How does a small protein grip a surface made mostly of loops, where patches of hydrocarbon lie among exposed backbone groups and polar side chains? That is the problem at this site on 2-iminobutanoate/2-iminopropanoate deaminase from Collimonas sp. OK242. Every structure here comes from a model, and every effect on binding is predicted from those structures, not measured.

Target sequence: MRAGPHLSPVAKSQNLLFISGQLARNAQGQIAGDIEQQTQQVMSNLENILKSNGLKLEHVIKTTVWLRRATDFDLFNQTYAQILNHVRPARSTLVSELLFPEALIEVEAIAACP

Starting minibinder, 91 residues: GLLEQVEEAREVLEEGGDIDEMYKYFSNEKVLFLLTEDELYAVLANANMIADEAFKTPEGMEKYREIMALTEKRIAEVEAEEAKETGVSNQ

Predicted starting complex, target first:
Amino acid sequence: MRAGPHLSPVAKSQNLLFISGQLARNAQGQIAGDIEQQTQQVMSNLENILKSNGLKLEHVIKTTVWLRRATDFDLFNQTYAQILNHVRPARSTLVSELLFPEALIEVEAIAACP
Amino acid sequence: GLLEQVEEAREVLEEGGDIDEMYKYFSNEKVLFLLTEDELYAVLANANMIADEAFKTPEGMEKYREIMALTEKRIAEVEAEEAKETGVSNQ
Repeated sequence: MRAGPHLSPVAKSQNLLFISGQLARNAQGQIAGDIEQQTQQVMSNLENILKSNGLKLEHVIKTTVWLRRATDFDLFNQTYAQILNHVRPARSTLVSELLFPEALIEVEAIAACP
Repeated sequence: GLLEQVEEAREVLEEGGDIDEMYKYFSNEKVLFLLTEDELYAVLANANMIADEAFKTPEGMEKYREIMALTEKRIAEVEAEEAKETGVSNQ
């Protein structure tokens, strides 16, 4: 039986890669920092998964973003745009409770394999 | 032997493992040395997925942090080697 939660980091179908929601967990295993720091960490974690599959952020075609607080949207969006630069996936952004009290953001993504 | 351990490590990356299974293989720098860059990033992704469970005990937390540190170190080495092979323009 597979260890950890009942999910895979990725699932593939045809040329699409479905990436499980990422939290801002750092190398110390902590979710910490303000929305800018957590956005940076979440996107780094997403990029690690993409790299493990031979992909880059430019291959992301869809993101879903859950923010704990609506007041974080502007700084989140600025940080997200800086990281993605000219890559502009379709996006849903919502306000929601998150499972871990320290988490300000969670990001799920779909990428297309060339 | 080492090659058998590397094959077993790859199975853990494919199937997922708990912190003890991850530590068994990915605390061994010789195993990490033989993994591809994509597989090294898979170590990071798999560890991240089980971090909450690992952090329920001090032992799990220490194992997680060691795996992350060793893997990040190896990734840095691999990427530096790749930059030497491909990153220098010859004009």

The binder's fourth helix meets a target helix at N48, K51 and S52, and target loops at L7, P9 and R25. Its fifth helix lies against target residues N26 to G29. Each mutant is built on the current lead, initially the starting design, and all changes are in the binder.

## Mutant 1

Q: What do G16->Q, in a loop, and Y41->Q, in helix 4, do?

A: The mutant underperforms badly in silico. Binder G16 only grazes the target, but Y41 rests against target N48, K51 and S52 and hydrogen-bonds to K51. Glutamine can hydrogen-bond but lacks the broad ring, a possible cause. The mutant cannot be placed reliably, so its contacts are unknown.

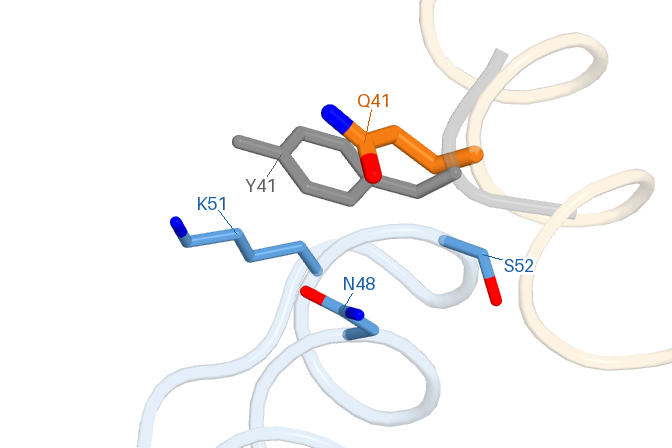
Y41->Q, with the old side chain gray, the new one orange, and target N48, K51 and S52 blue. Throughout, dashed lines are the polar contacts of just the one model drawn; some don't hold up in repeat predictions, and the text doesn't count them.

## Mutant 2

Q: What about the loop change G17->Y with M49->F in helix 4?

A: Predicted affinity increases, making this the current lead. Binder F49 keeps methionine's contacts with target L7 and P9 and adds P5, while Y17 finds no lasting partner. Aromatic rings sit well against proline, so F49 is the likelier contributor, though neither change is tested alone.

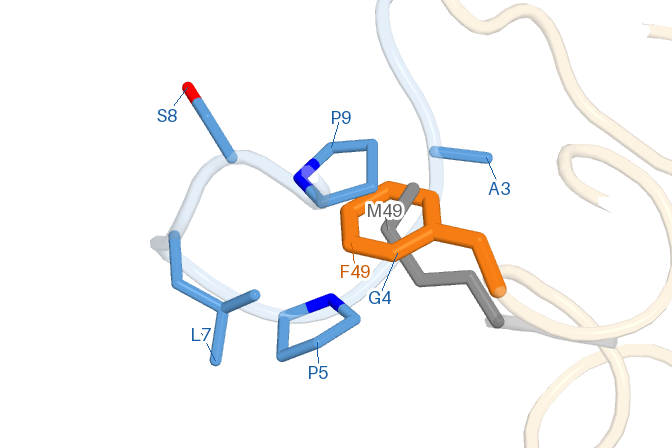
M49->F beside target P5, L7, S8 and P9.

## Mutant 3

Q: How does helix 4 respond to Y41->V and L44->M?

A: The modelled interface deteriorates sharply, leaving no trustworthy binding geometry. In the lead, binder Y41 and L44 both lean on target N48. Valine probably cannot span the surface that tyrosine covers, and its side chain cannot hydrogen-bond to target K51.

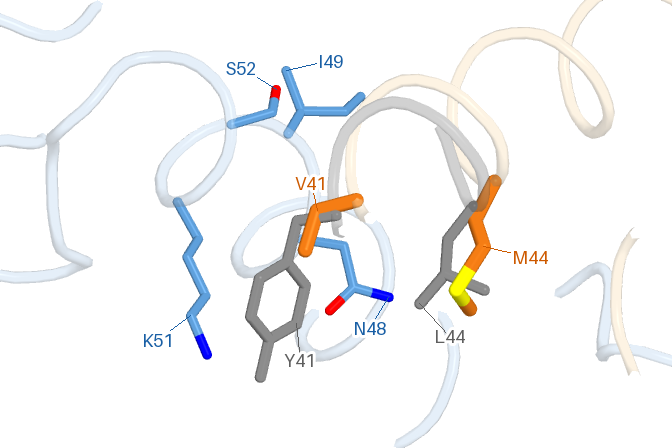
Y41->V and L44->M near target N48, I49, K51 and S52.

## Mutant 4

Q: What follows from K30->E in helix 3 and L44->I in helix 4?

A: The modelled interaction gets much weaker. Binder position 30 has no stable contact before or after. I44 only brushes target N48, where leucine sat closely, and binder Y64 loses target A27. Isoleucine branches nearer the backbone and may fit this helix poorly, although the charge reversal could also matter.

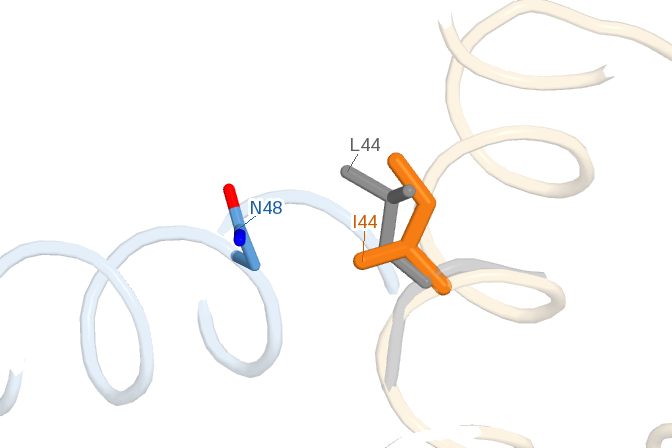
L44->I next to target N48.

## Mutant 5

Q: How do A54->E, in a loop, and M68->V, in helix 5, fare?

A: The pair outperforms the current lead in silico and is carried forward. Binder E54 reaches target P5, where alanine had no steady partner, and the smaller V68 still covers target A27. Binder D52 trades target F100 for L23, and binder E53 gains target P5 and L7. Binder A51 and F55 let go of target R25 and G29, respectively. The gain may reflect this broader resettling.

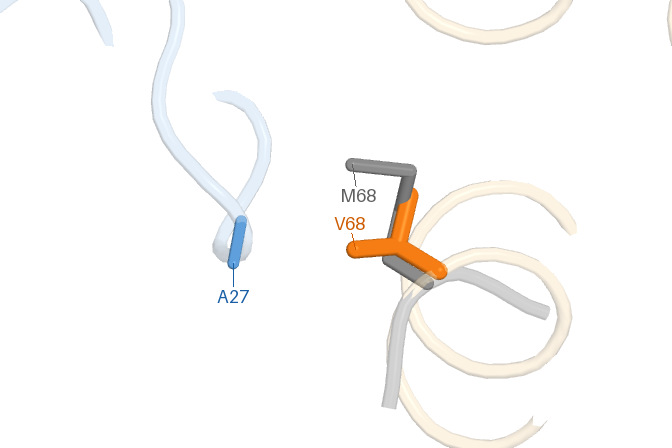
M68->V beside target A27.

## Mutant 6

Q: What happens when Y41->K and N48->E put charges on helix 4?

A: Predicted affinity decreases steeply, and no dependable complex emerges. Lysine removes the ring lying on the target helix. Binder N48 hydrogen-bonds to the backbone of target R25, and glutamate, longer and unable to donate a hydrogen bond, may not replace it.

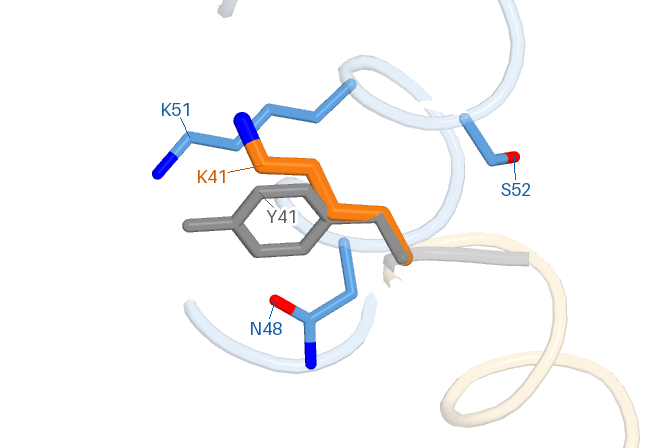
Y41->K laid onto the earlier design's pose, with target N48, K51 and S52.

## Mutant 7

Q: What is the effect of M61->Q and R65->Y in helix 5?

A: The modelled interface deteriorates severely, and the binder's placement becomes uncertain. In the lead, binder M61 covers target G29, while R65 lies along target Q28 and hydrogen-bonds to its backbone. A polar amide and a rigid ring may follow this loop less well than those flexible chains.

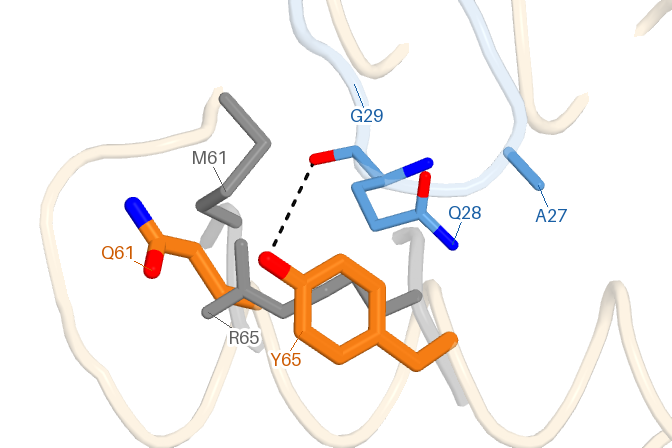
R65->Y and M61->Q by target A27, Q28 and G29.

## Mutant 8

Q: What if K30->E is paired with N48->Q?

A: This mutant underperforms in silico. Binder E30 again has no steady contact. Q48, one methylene longer than asparagine, hydrogen-bonds to target N45 instead of the R25 backbone, possibly a poor exchange, even though binder Y17 gains target R2. The loss is milder than in mutant 4, hinting that L44->I contributed there.

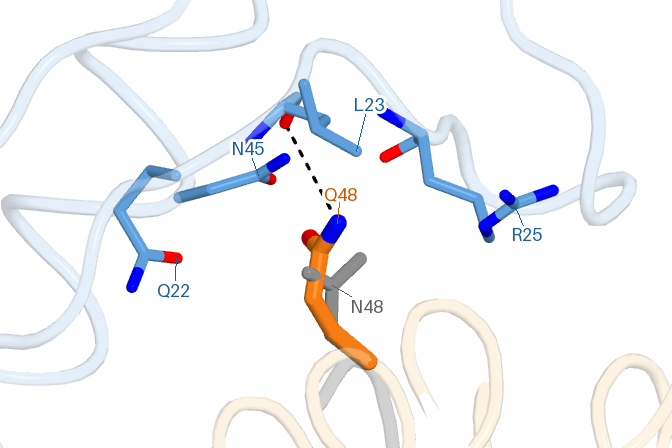
N48->Q among target Q22, L23, R25 and N45.

## Mutant 9

Q: How do two nonpolar replacements, Y41->L and N48->F, behave?

A: The modelled interaction gets far weaker, with no credible docking arrangement. Neither new side chain can make the hydrogen bonds available to the old ones. Leucine may cover too little of the target helix, and phenylalanine may crowd the backbone at target R25.

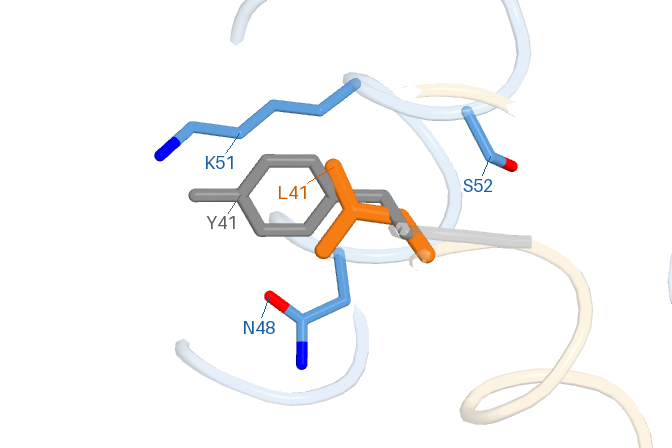
Y41->L facing target N48, K51 and S52.

## Mutant 10

Q: What comes of adding bulk with G16->F and F49->W?

A: Predicted affinity decreases. Binder F16 makes a backbone hydrogen bond to target R2 and touches P9, while W49 keeps phenylalanine's partners, target P5, L7, S8 and P9. However, binder E54 loses target P5 and binder M61 loses target G29, so the bulk may nudge the binder out of position.

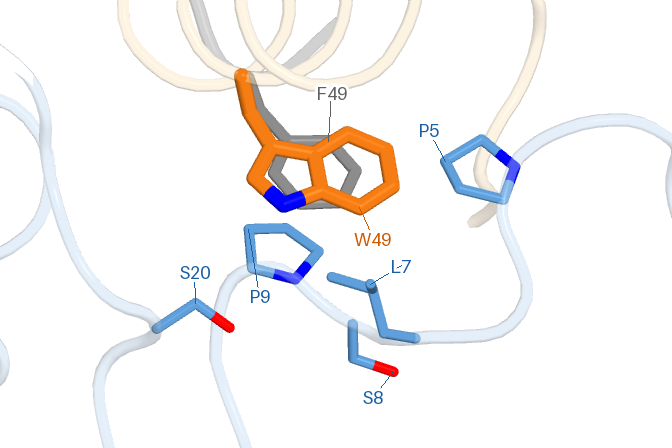
F49->W with target P5, L7, S8, P9 and S20.

## Mutant 11

Q: What do two isoleucines, Y41->I and V68->I, bring?

A: In silico, the mutant underperforms by a wide margin, and its binding mode is unresolved. Binder position 68, which meets target A27 in the lead, grows by only one carbon. Losing the ring against the target helix seems the likelier cause.

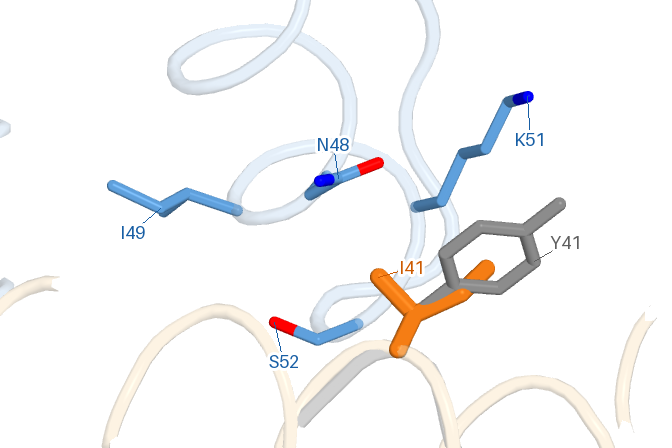
Y41->I laid onto the earlier design's pose, with target N48, I49, K51 and S52.

## Mutant 12

Q: How does N48->Q do alongside A42->K, also in helix 4?

A: The modelled interface deteriorates. Binder K42 settles against target S52, which alanine only skimmed, but Q48 again leaves the target R25 backbone for N45. Two losses sharing this switch suggest that asparagine's shorter reach suits the site.

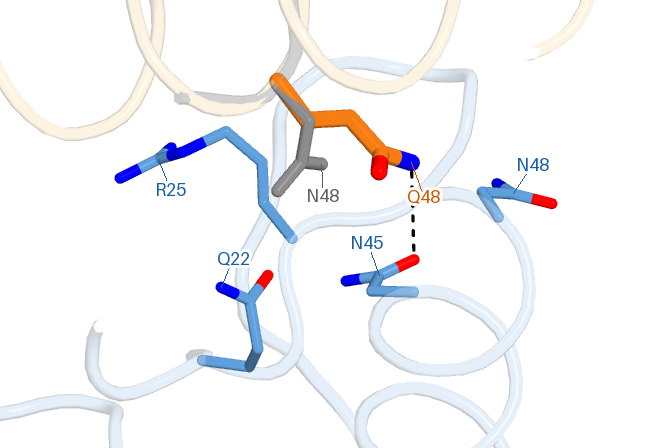
N48->Q near target Q22, R25, N45 and N48.

## Mutant 13

Q: What results from Y41->L with F49->N?

A: Predicted affinity decreases greatly, and the model cannot seat the binder with confidence. Two rings disappear, one from the target helix and one from the target's P5 to P9 loop. Small, polar asparagine is probably a poor partner for that loop's leucine and prolines.

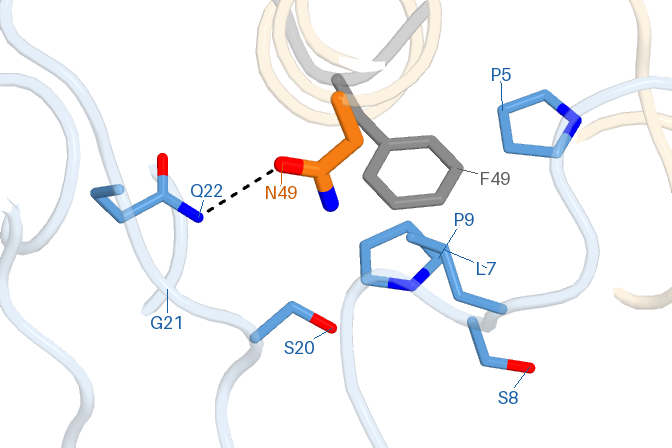
F49->N beside target P5, L7, S8 and P9.

## Mutant 14

Q: And L44->Y together with F49->L?

A: The modelled interaction gets much weaker, with no reliable structure to inspect. Binder L44 sits at the fringe of target N48, where tyrosine may be too large. Leucine at 49 stays hydrophobic but offers the target prolines no flat face.

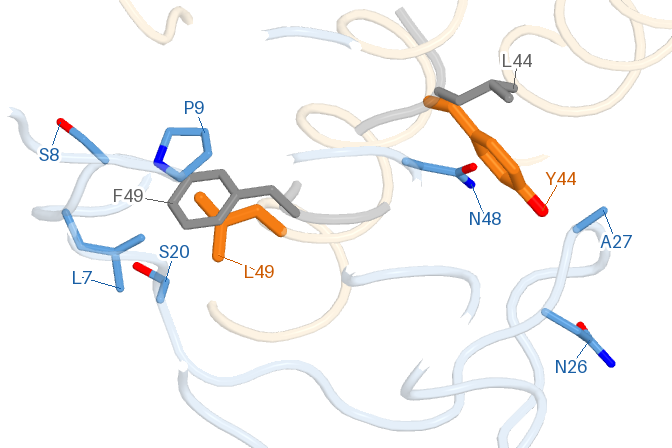
F49->L and L44->Y with target L7, P9, N26, A27 and N48.

## Mutant 15

Q: What do D38->N in helix 4 and M61->A in helix 5 produce?

A: The result underperforms the current lead in silico. Binder N38 fits against target S52 more closely than aspartate, but A61 falls short of target G29. Binder D52, E53 and E54 also lose target L23, L7 and P5, respectively, so methionine may help steady the wider interface.

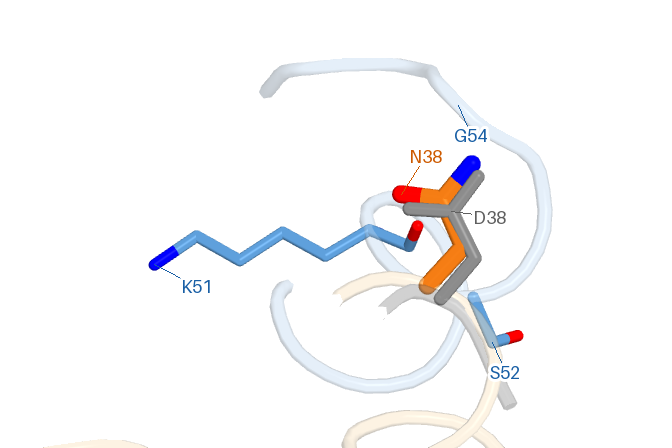
D38->N near target K51, S52 and G54.

## Mutant 16

Q: What about the reversion Y17->G combined with D38->Q?

A: The modelled interface improves, and this becomes the current lead. Where aspartate hardly reached the end of the target helix, binder Q38 rests on target S52 and hydrogen-bonds to its backbone. The longer, neutral amide plausibly offsets the loss of binder E53 and E54 contacts with target L7 and P5. Binder position 17 is marginal either way.

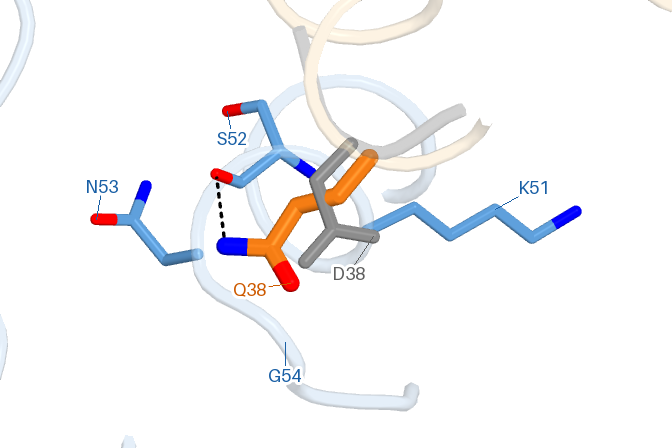
D38->Q by target K51, S52, N53 and G54.

## Mutant 17

Q: How do F49->W and D52->T, both in helix 4, compare with the lead?

A: Predicted affinity is essentially unchanged, and the current lead stays. Binder W49 adds target S20 to L7, S8 and P9. T52 replaces the salt bridge to target R25 with a hydrogen bond and touches target F100 instead of L23. A gain and a loss may cancel, or both changes may be neutral.

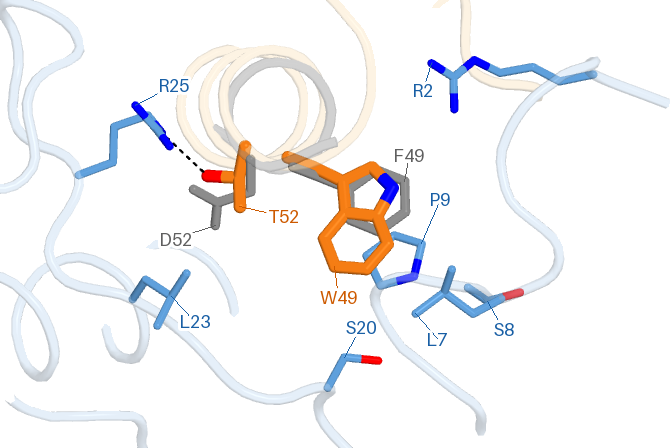
F49->W and D52->T with target L7, P9, S20, L23 and R25.

## The resulting design

Mutant 16 is the best overall and far outperforms the start in silico. It carries D38->Q, M49->F, A54->E and M68->V.

Final sequence: GLLEQVEEAREVLEEGGDIDEMYKYFSNEKVLFLLTEQELYAVLANANFIADEEFKTPEGMEKYREIVALTEKRIAEVEAEEAKETGVSNQ

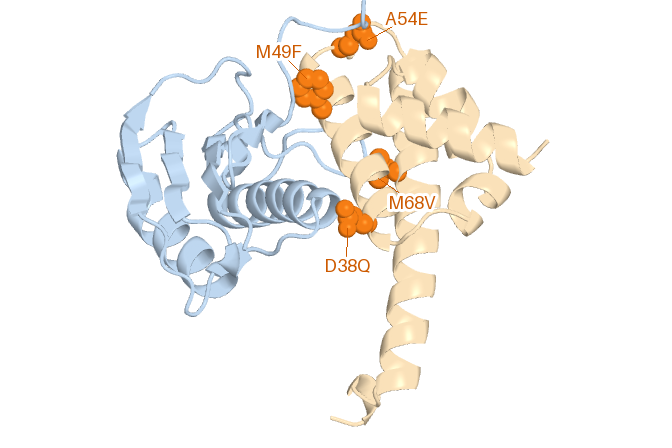
The final complex, target pale blue and binder pale orange, with side chains that differ from the start as orange spheres.

The predictions favor two aromatic anchors on the binder: tyrosine at 41 against the target helix, and phenylalanine at 49 against target L7, S8 and P9, where tryptophan shows no clear advantage. They also favor amides of suitable length for the target backbone, with binder Q38 reaching target S52 and binder N48 reaching target R25. Binder D52 pairs with that arginine's charge, though threonine is tolerated alongside W49. Binder M61, Y64, R65 and a compact V68 line the target's N26 to G29 loop.

Because the changes come in pairs, single-position lessons remain inferences. The predictions argue most consistently against replacing binder Y41, and also against exchanging L44, lengthening N48, shortening M61, or putting a small polar side chain at 49.